Designing a minibinder against a bacterial MFS transporter

An isoleucine on a loop was the most distinctive residue of this site, with the binder's first and third helices gathered around it. Beside the loop lay a helical surface that mixed arginines with nonpolar side chains. The target was an MFS transporter from Pseudomonadota, possibly just one domain of it, and the binder was a 67-residue miniprotein.

Target sequence: DRALDDPEVQLGISGRSGPISIELQYRIPSENARDFYKFMCDVQRARTRNGAYDWSLSRDIADPDQWSERFRCPSWHDYLRLRSRRTLDDNALYRRVRAMHVGIEPIKVRRWLDLPSGSMRWREDAPDHGDDSLRIAG

Starting binder: SELSREEKIYRMLRKRIFRIMSNSPISDKEIAEVMEEFRSLAPSLSPKMIKAVARALDDLLELAAEQ

Here is the predicted structure of the unmutated complex.
Amino acid sequence: DRALDDPEVQLGISGRSGPISIELQYRIPSENARDFYKFMCDVQRARTRNGAYDWSLSRDIADPDQWSERFRCPSWHDYLRLRSRRTLDDNALYRRVRAMHVGIEPIKVRRWLDLPSGSMRWREDAPDHGDDSLRIAG
Amino acid sequence: SELSREEKIYRMLRKRIFRIMSNSPISDKEIAEVMEEFRSLAPSLSPKMIKAVARALDDLLELAAEQ
């Protein structure tokens, strides 16, 4: 029931599968938007220090209380390592941000295996580094 | 439109928890006050709202312990 619990995995991936896109969805009252944004600047730095890239923060144009944080890791292994490298200060920051989320359900976290576009053939299992064509896709 | 009494209570509790977390240092007296208010008001909240407030209070308590 904590954000640090092991992620559920149903897709057939290995530690080398990737890139992995992570999306967290928050419901933040509009009066707290400026404070949330400031905390999320610190979150960006923490995610980046721990190995994430392509970090972004967005608001739903139709529902301004709804926010989406996104970032990528190069592989599933890199994502798991990002989680294990959290410091005590990182965890305190995440607790403050989590408390700002007023949604009835916990913050929704989705973890996506990014699939290449272009010439790659569809495979029934998830891509990994064992197929040279999958290693080239980007 | 108009918020239900349940939703008003929920929003008030969440706002108070956030305000307490924003203080430096975090006040033990304010923690005790919001916990007692939550206990008193919990019968007016849905089970999911109770869980959500409890999760926020858990985070507040952990943060206070680390300061």

All structures and changes in binding described here were computed, and none was measured. The isoleucine, I104, belonged to the target loop running from H101 to P106. The target's helices contributed R95, R96, R98, A99 and M100, along with a second patch between E31 and F39. Each candidate was made from the best design so far and compared with it. Swaps always refer to binder residues.

The first candidate carried S24→D, in a binder loop where the serine had no steady contact with the target. Predicted binding was essentially unchanged. The aspartate found no partner either, so its charge probably had little to act on, and the swap was not kept.

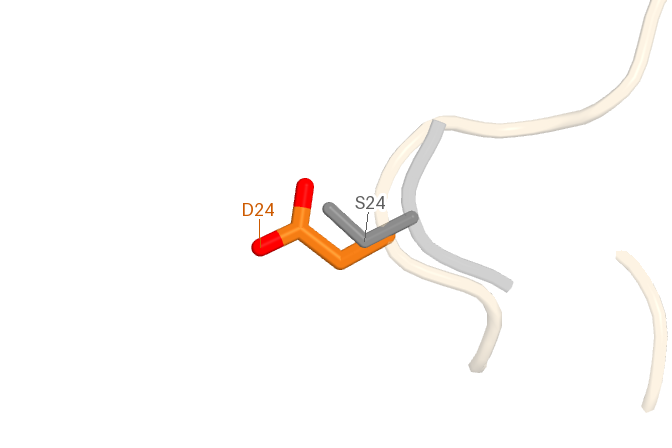
S24→D is shown with the old side chain in gray and the new one in orange; target residues, blue in these close-ups, are too distant to appear here. The close-ups each come from a single predicted structure, whose polar contacts are dashed; the text goes by what most predictions agree on, which may be fewer bonds.

Y10→V/F18→N replaced two aromatic residues on helix 1. Y10 had lain against target V102 and I104 and hydrogen-bonded to the backbone of V102 and G103, while F18 had rested on F39 and M100. Predicted affinity fell sharply, and no reliable bound arrangement emerged. Losing both rings plausibly removed much of the nonpolar contact, though the blame could not be divided between them.

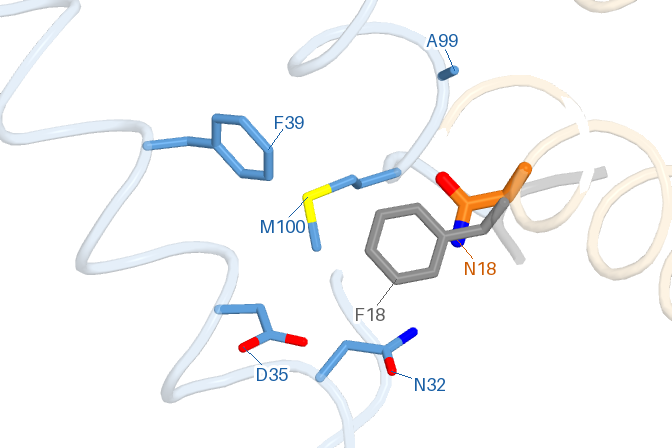
F18→N is shown with target N32, D35, F39, A99 and M100.

F18→K/R55→T combined another swap at the F39 and M100 contact with one on helix 3, where R55 had hydrogen-bonded to the backbone of target I104 and leaned on P106. Predicted binding was weaker. K18 touched N32 and M100 and formed a salt bridge with D35, but T55 made no steady contact, and binder A52 lost touch with I104. The new charge pair apparently could not make up for what was lost.

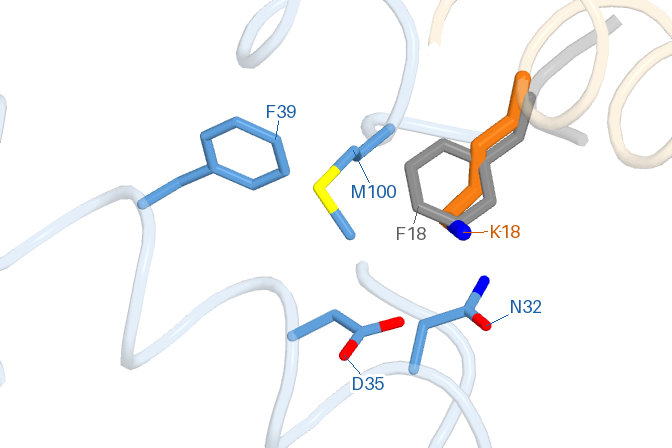
F18→K is shown with target N32, D35, F39 and M100.

A52→V enlarged the helix 3 alanine that sat against target I104. The swap was predicted to impair binding severely, and the binder could no longer be placed with confidence. A likely reason was that the helix approached the loop too closely to admit a branched side chain.

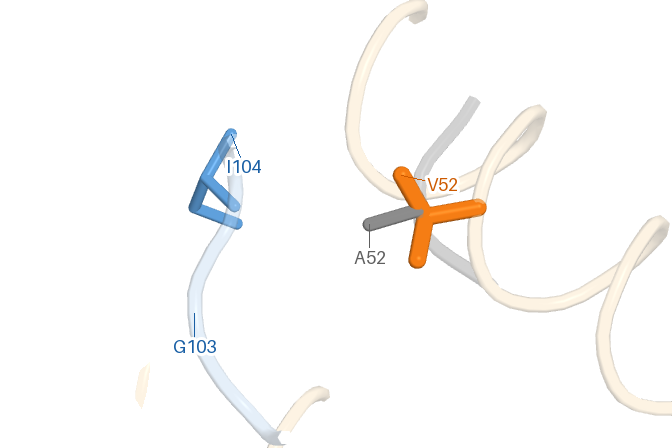
A52→V is shown beside target G103 and I104.

A52→F put an aromatic ring at the same contact with I104. Predicted affinity again decreased greatly, with no trustworthy model of the complex. Both replacements were nonpolar, like the isoleucine they faced, so size was the more probable obstacle.

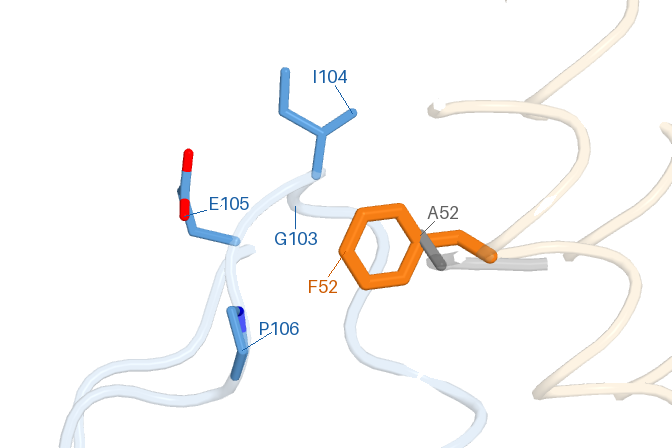
A52→F is shown with target G103, I104, E105 and P106.

Back on helix 1, M21→R replaced a methionine that lay on target A99 and hydrogen-bonded through its backbone to R96. Predicted binding was much weaker, and the binder's position became uncertain. A long, positive side chain may have been a poor match for a nonpolar spot bordered by the target's own arginines.

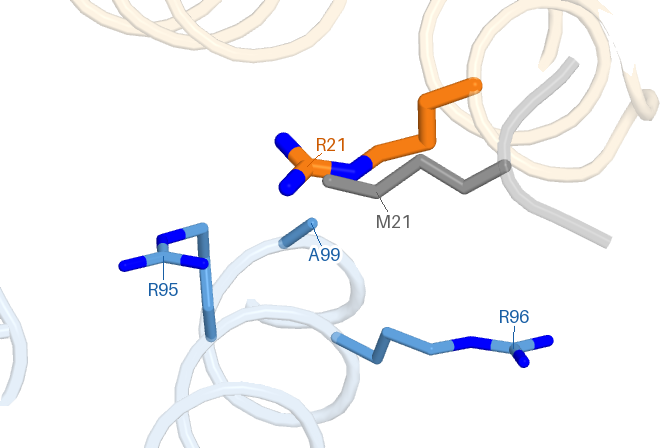
M21→R is shown with target R95, R96 and A99.

D59→H changed a helix 3 aspartate that touched target R95 and formed a salt bridge with R98. Predicted affinity fell. No dependable complex was available to show the histidine's contacts. Perhaps it supplied neither the negative charge that suits these arginines nor enough packing to substitute for it.

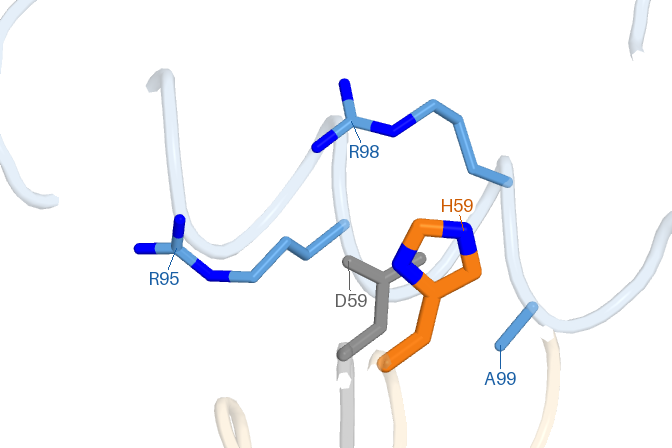
D59→H is shown with target R95, R98 and A99.

K15→Q/S22→T altered two positions on helix 1. K15 had formed a salt bridge with target E31, and S22 had only grazed R96. Together the swaps were predicted to improve binding, and both were carried forward. Q15 hydrogen-bonded to N32, and T22 settled against F39. Elsewhere, binder D59 gained a salt bridge with R95, while Y10 lost its bond to G103. Threonine's extra methyl group may have suited the phenylalanine ring, but neither swap was tested alone.

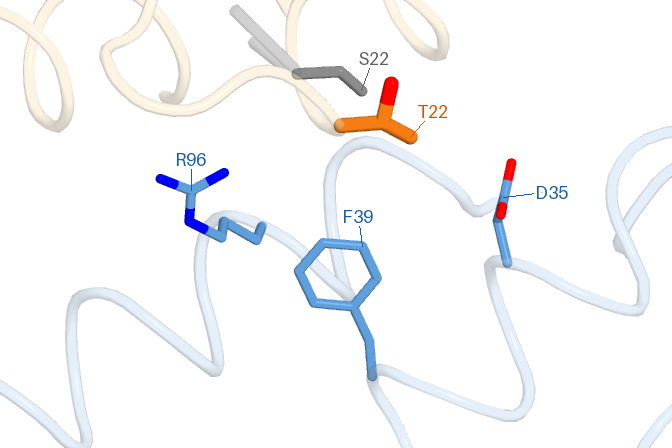
S22→T is shown with target D35, F39 and R96.

In R14→L/A56→S, the arginine had hydrogen-bonded to the backbone of target A99 and H101 and lain against V102; the alanine had no steady contact. Predicted affinity decreased. L14 kept the V102 contact without the hydrogen bonds, and S56 just brushed A99. Binder Y10 regained its bond to G103, and F18 reached A99. Leucine may have covered the loop too poorly, or serine's hydroxyl may have been awkward near A99; this candidate could not separate the two.

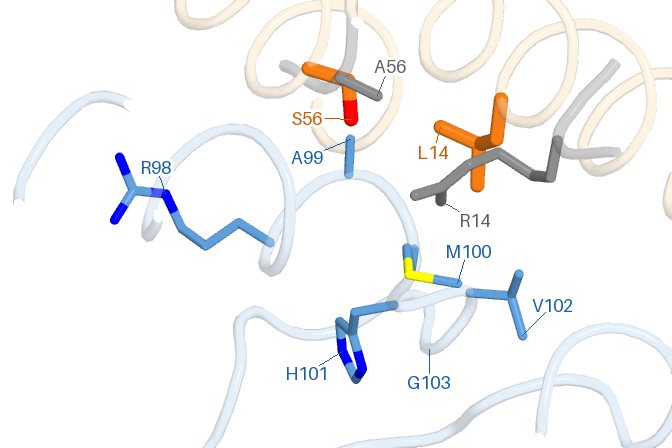
R14→L/A56→S is shown with the target stretch from R98 to G103.

R11→Y replaced a helix 1 arginine that made only glancing contact with target E31. Predicted affinity rose, and this became the best design so far. The tyrosine lay against V102, joining binder Y10 and R14 there. Its ring probably helped by covering more of that nonpolar side chain.

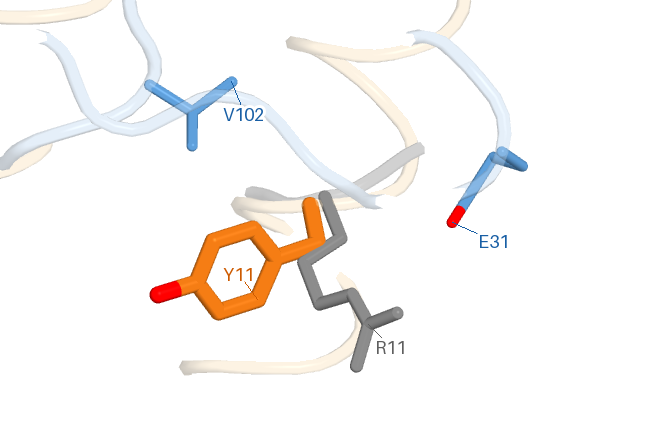
R11→Y is shown with target E31 and V102.

M21→V shortened the methionine, which by now rested on both R96 and A99 of the target and still made its backbone hydrogen bond to R96. Predicted binding was much stronger, and the valine was retained. It preserved the hydrogen bond and packed against M100, while binder I26 came into contact with R96. A compact nonpolar side chain seemed to let the end of helix 1 and the following loop fit the target more snugly.

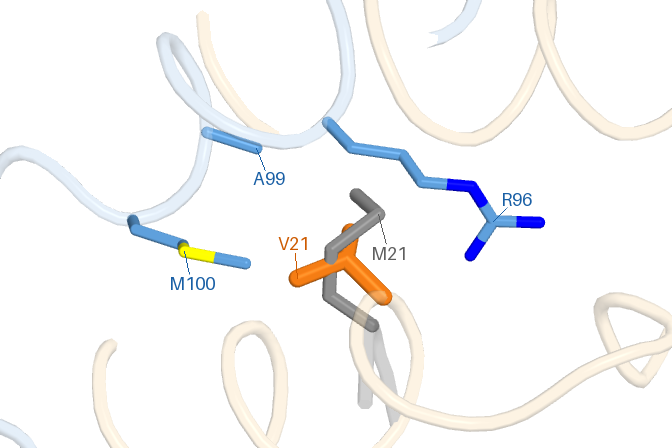
M21→V is shown with target R96, A99 and M100.

E62→D trimmed an acidic helix 3 residue that touched target R95. Predicted affinity held roughly steady, so the glutamate stayed. The aspartate kept the contact and added a salt bridge with R95. Such pairs can be worth little at a protein surface, where water competes for both charges.

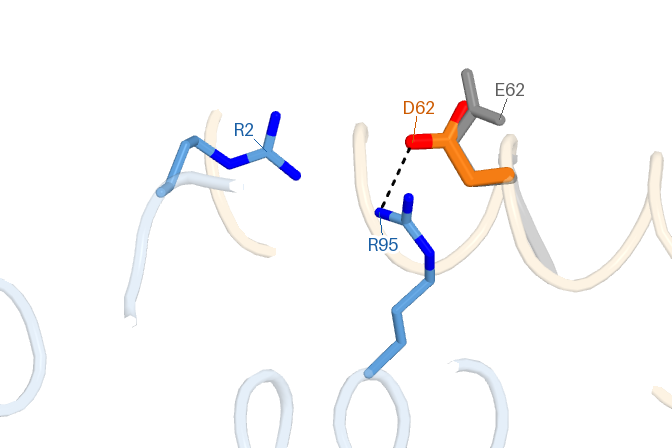
E62→D is shown with target R2 and R95.

V21→E/K48→M changed the valine at target M100 and R96, along with a helix 3 lysine that lay on I104 and formed a salt bridge with E105. The pair was predicted to impair binding greatly. E21 kept the backbone bond to R96, touched R96, A99 and M100, and hydrogen-bonded to the M100 backbone. However, binder N23 lost its backbone bond to R96, I26 lost contact with that arginine, and M48 held only I104. A long, charged side chain at position 21 may again have been a poor fit, although the missing salt bridge could also have mattered.

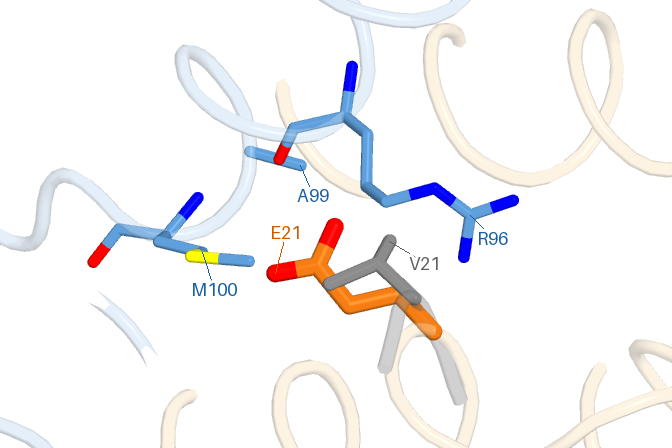
V21→E is shown with target R96, A99 and M100.

D59→Y replaced the aspartate, now paired with both R95 and R98 of the target. Predicted binding stayed about level, and the swap was not adopted. The tyrosine lay across R95, R98 and A99, and binder E62 took up a salt bridge with R95. Charge was therefore not essential at position 59. Broad packing may have compensated in a way histidine had not, though histidine was tried in an earlier design.

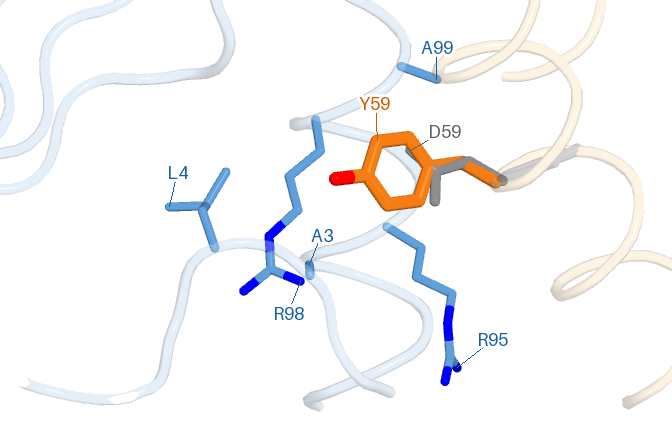
D59→Y is shown with target A3, L4, R95, R98 and A99.

R14→F exchanged the arginine that bonded to the target's A99 and H101 backbone and touched V102. There was little change in predicted affinity, and R14 remained. F14 kept only the V102 contact, while binder A56 moved against A99. Those hydrogen bonds thus appeared replaceable, so their loss alone was an unconvincing explanation for the earlier R14→L/A56→S result.

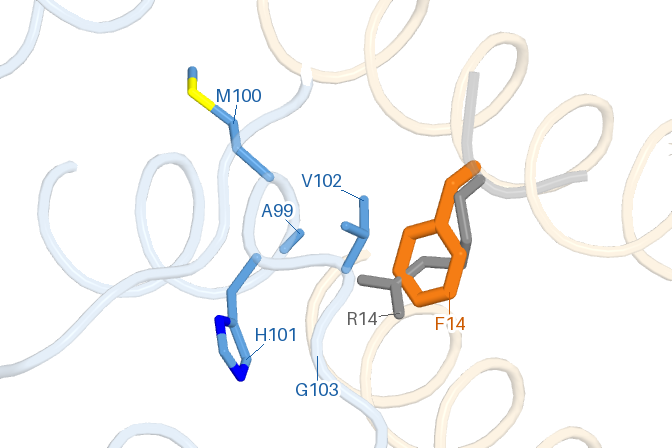
R14→F is shown with the target stretch from A99 to G103.

A56→G removed a helix 3 methyl group that scarcely reached target A99. Predicted binding was neither clearly stronger nor weaker, and the alanine was kept. The glycine likewise only skimmed A99, while binder V21 gained contact with it. The methyl group had probably contributed little.

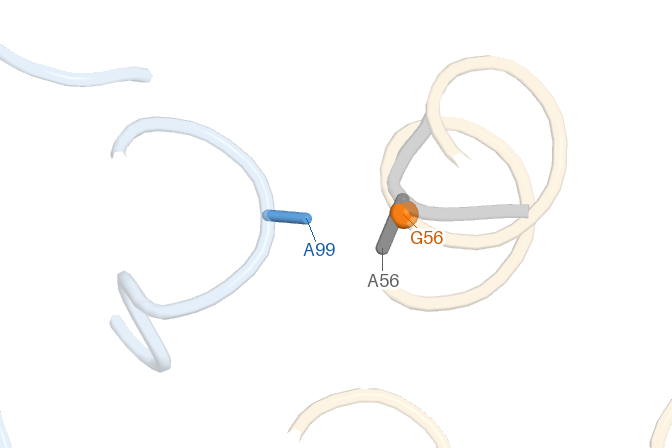
A56→G is shown beside target A99.

The best design overall carried R11→Y/K15→Q/M21→V/S22→T, all on helix 1. Its predicted binding was much stronger than that of the starting binder, and its interface was modelled with confidence.

Final binder: SELSREEKIYYMLRQRIFRIVTNSPISDKEIAEVMEEFRSLAPSLSPKMIKAVARALDDLLELAAEQ

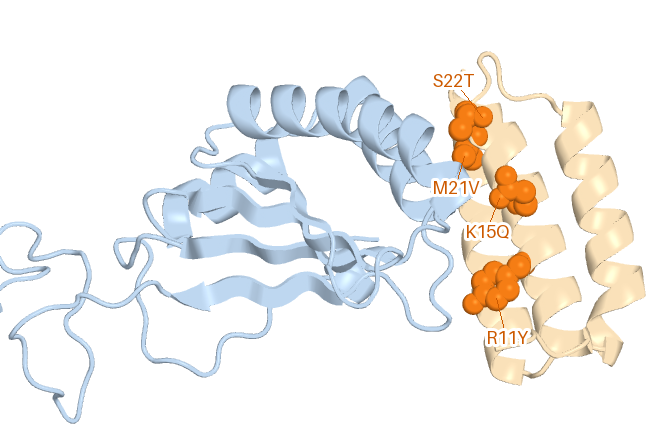
The final complex is shown with the target in pale blue, the binder in pale orange and the changed side chains as orange spheres.

For this target, the predictions favored nonpolar cover over the V102 and I104 loop. Binder Y10 and Y11 supplied rings, while K48, M49 and a small alanine at 52 surrounded the isoleucine. Position 14 did about equally well with arginine or phenylalanine. Near target M100 and F39, the favored design had a compact valine at 21, the clearest single gain, with phenylalanine at 18 and the jointly introduced Q15 and T22. Binder R55 and K48 added polar contacts to the loop, though they, Y10 and F18 were only ever changed in pairs. Facing target R95 and R98, aspartate or tyrosine served at 59 and either acid at 62.

The predictions argued against larger side chains at 52, arginine at 21 and histidine at 59, and less directly against glutamate at 21 or giving up the rings at 10 and 18. Overall, they favored a close fit, and a new salt bridge did not by itself improve predicted binding.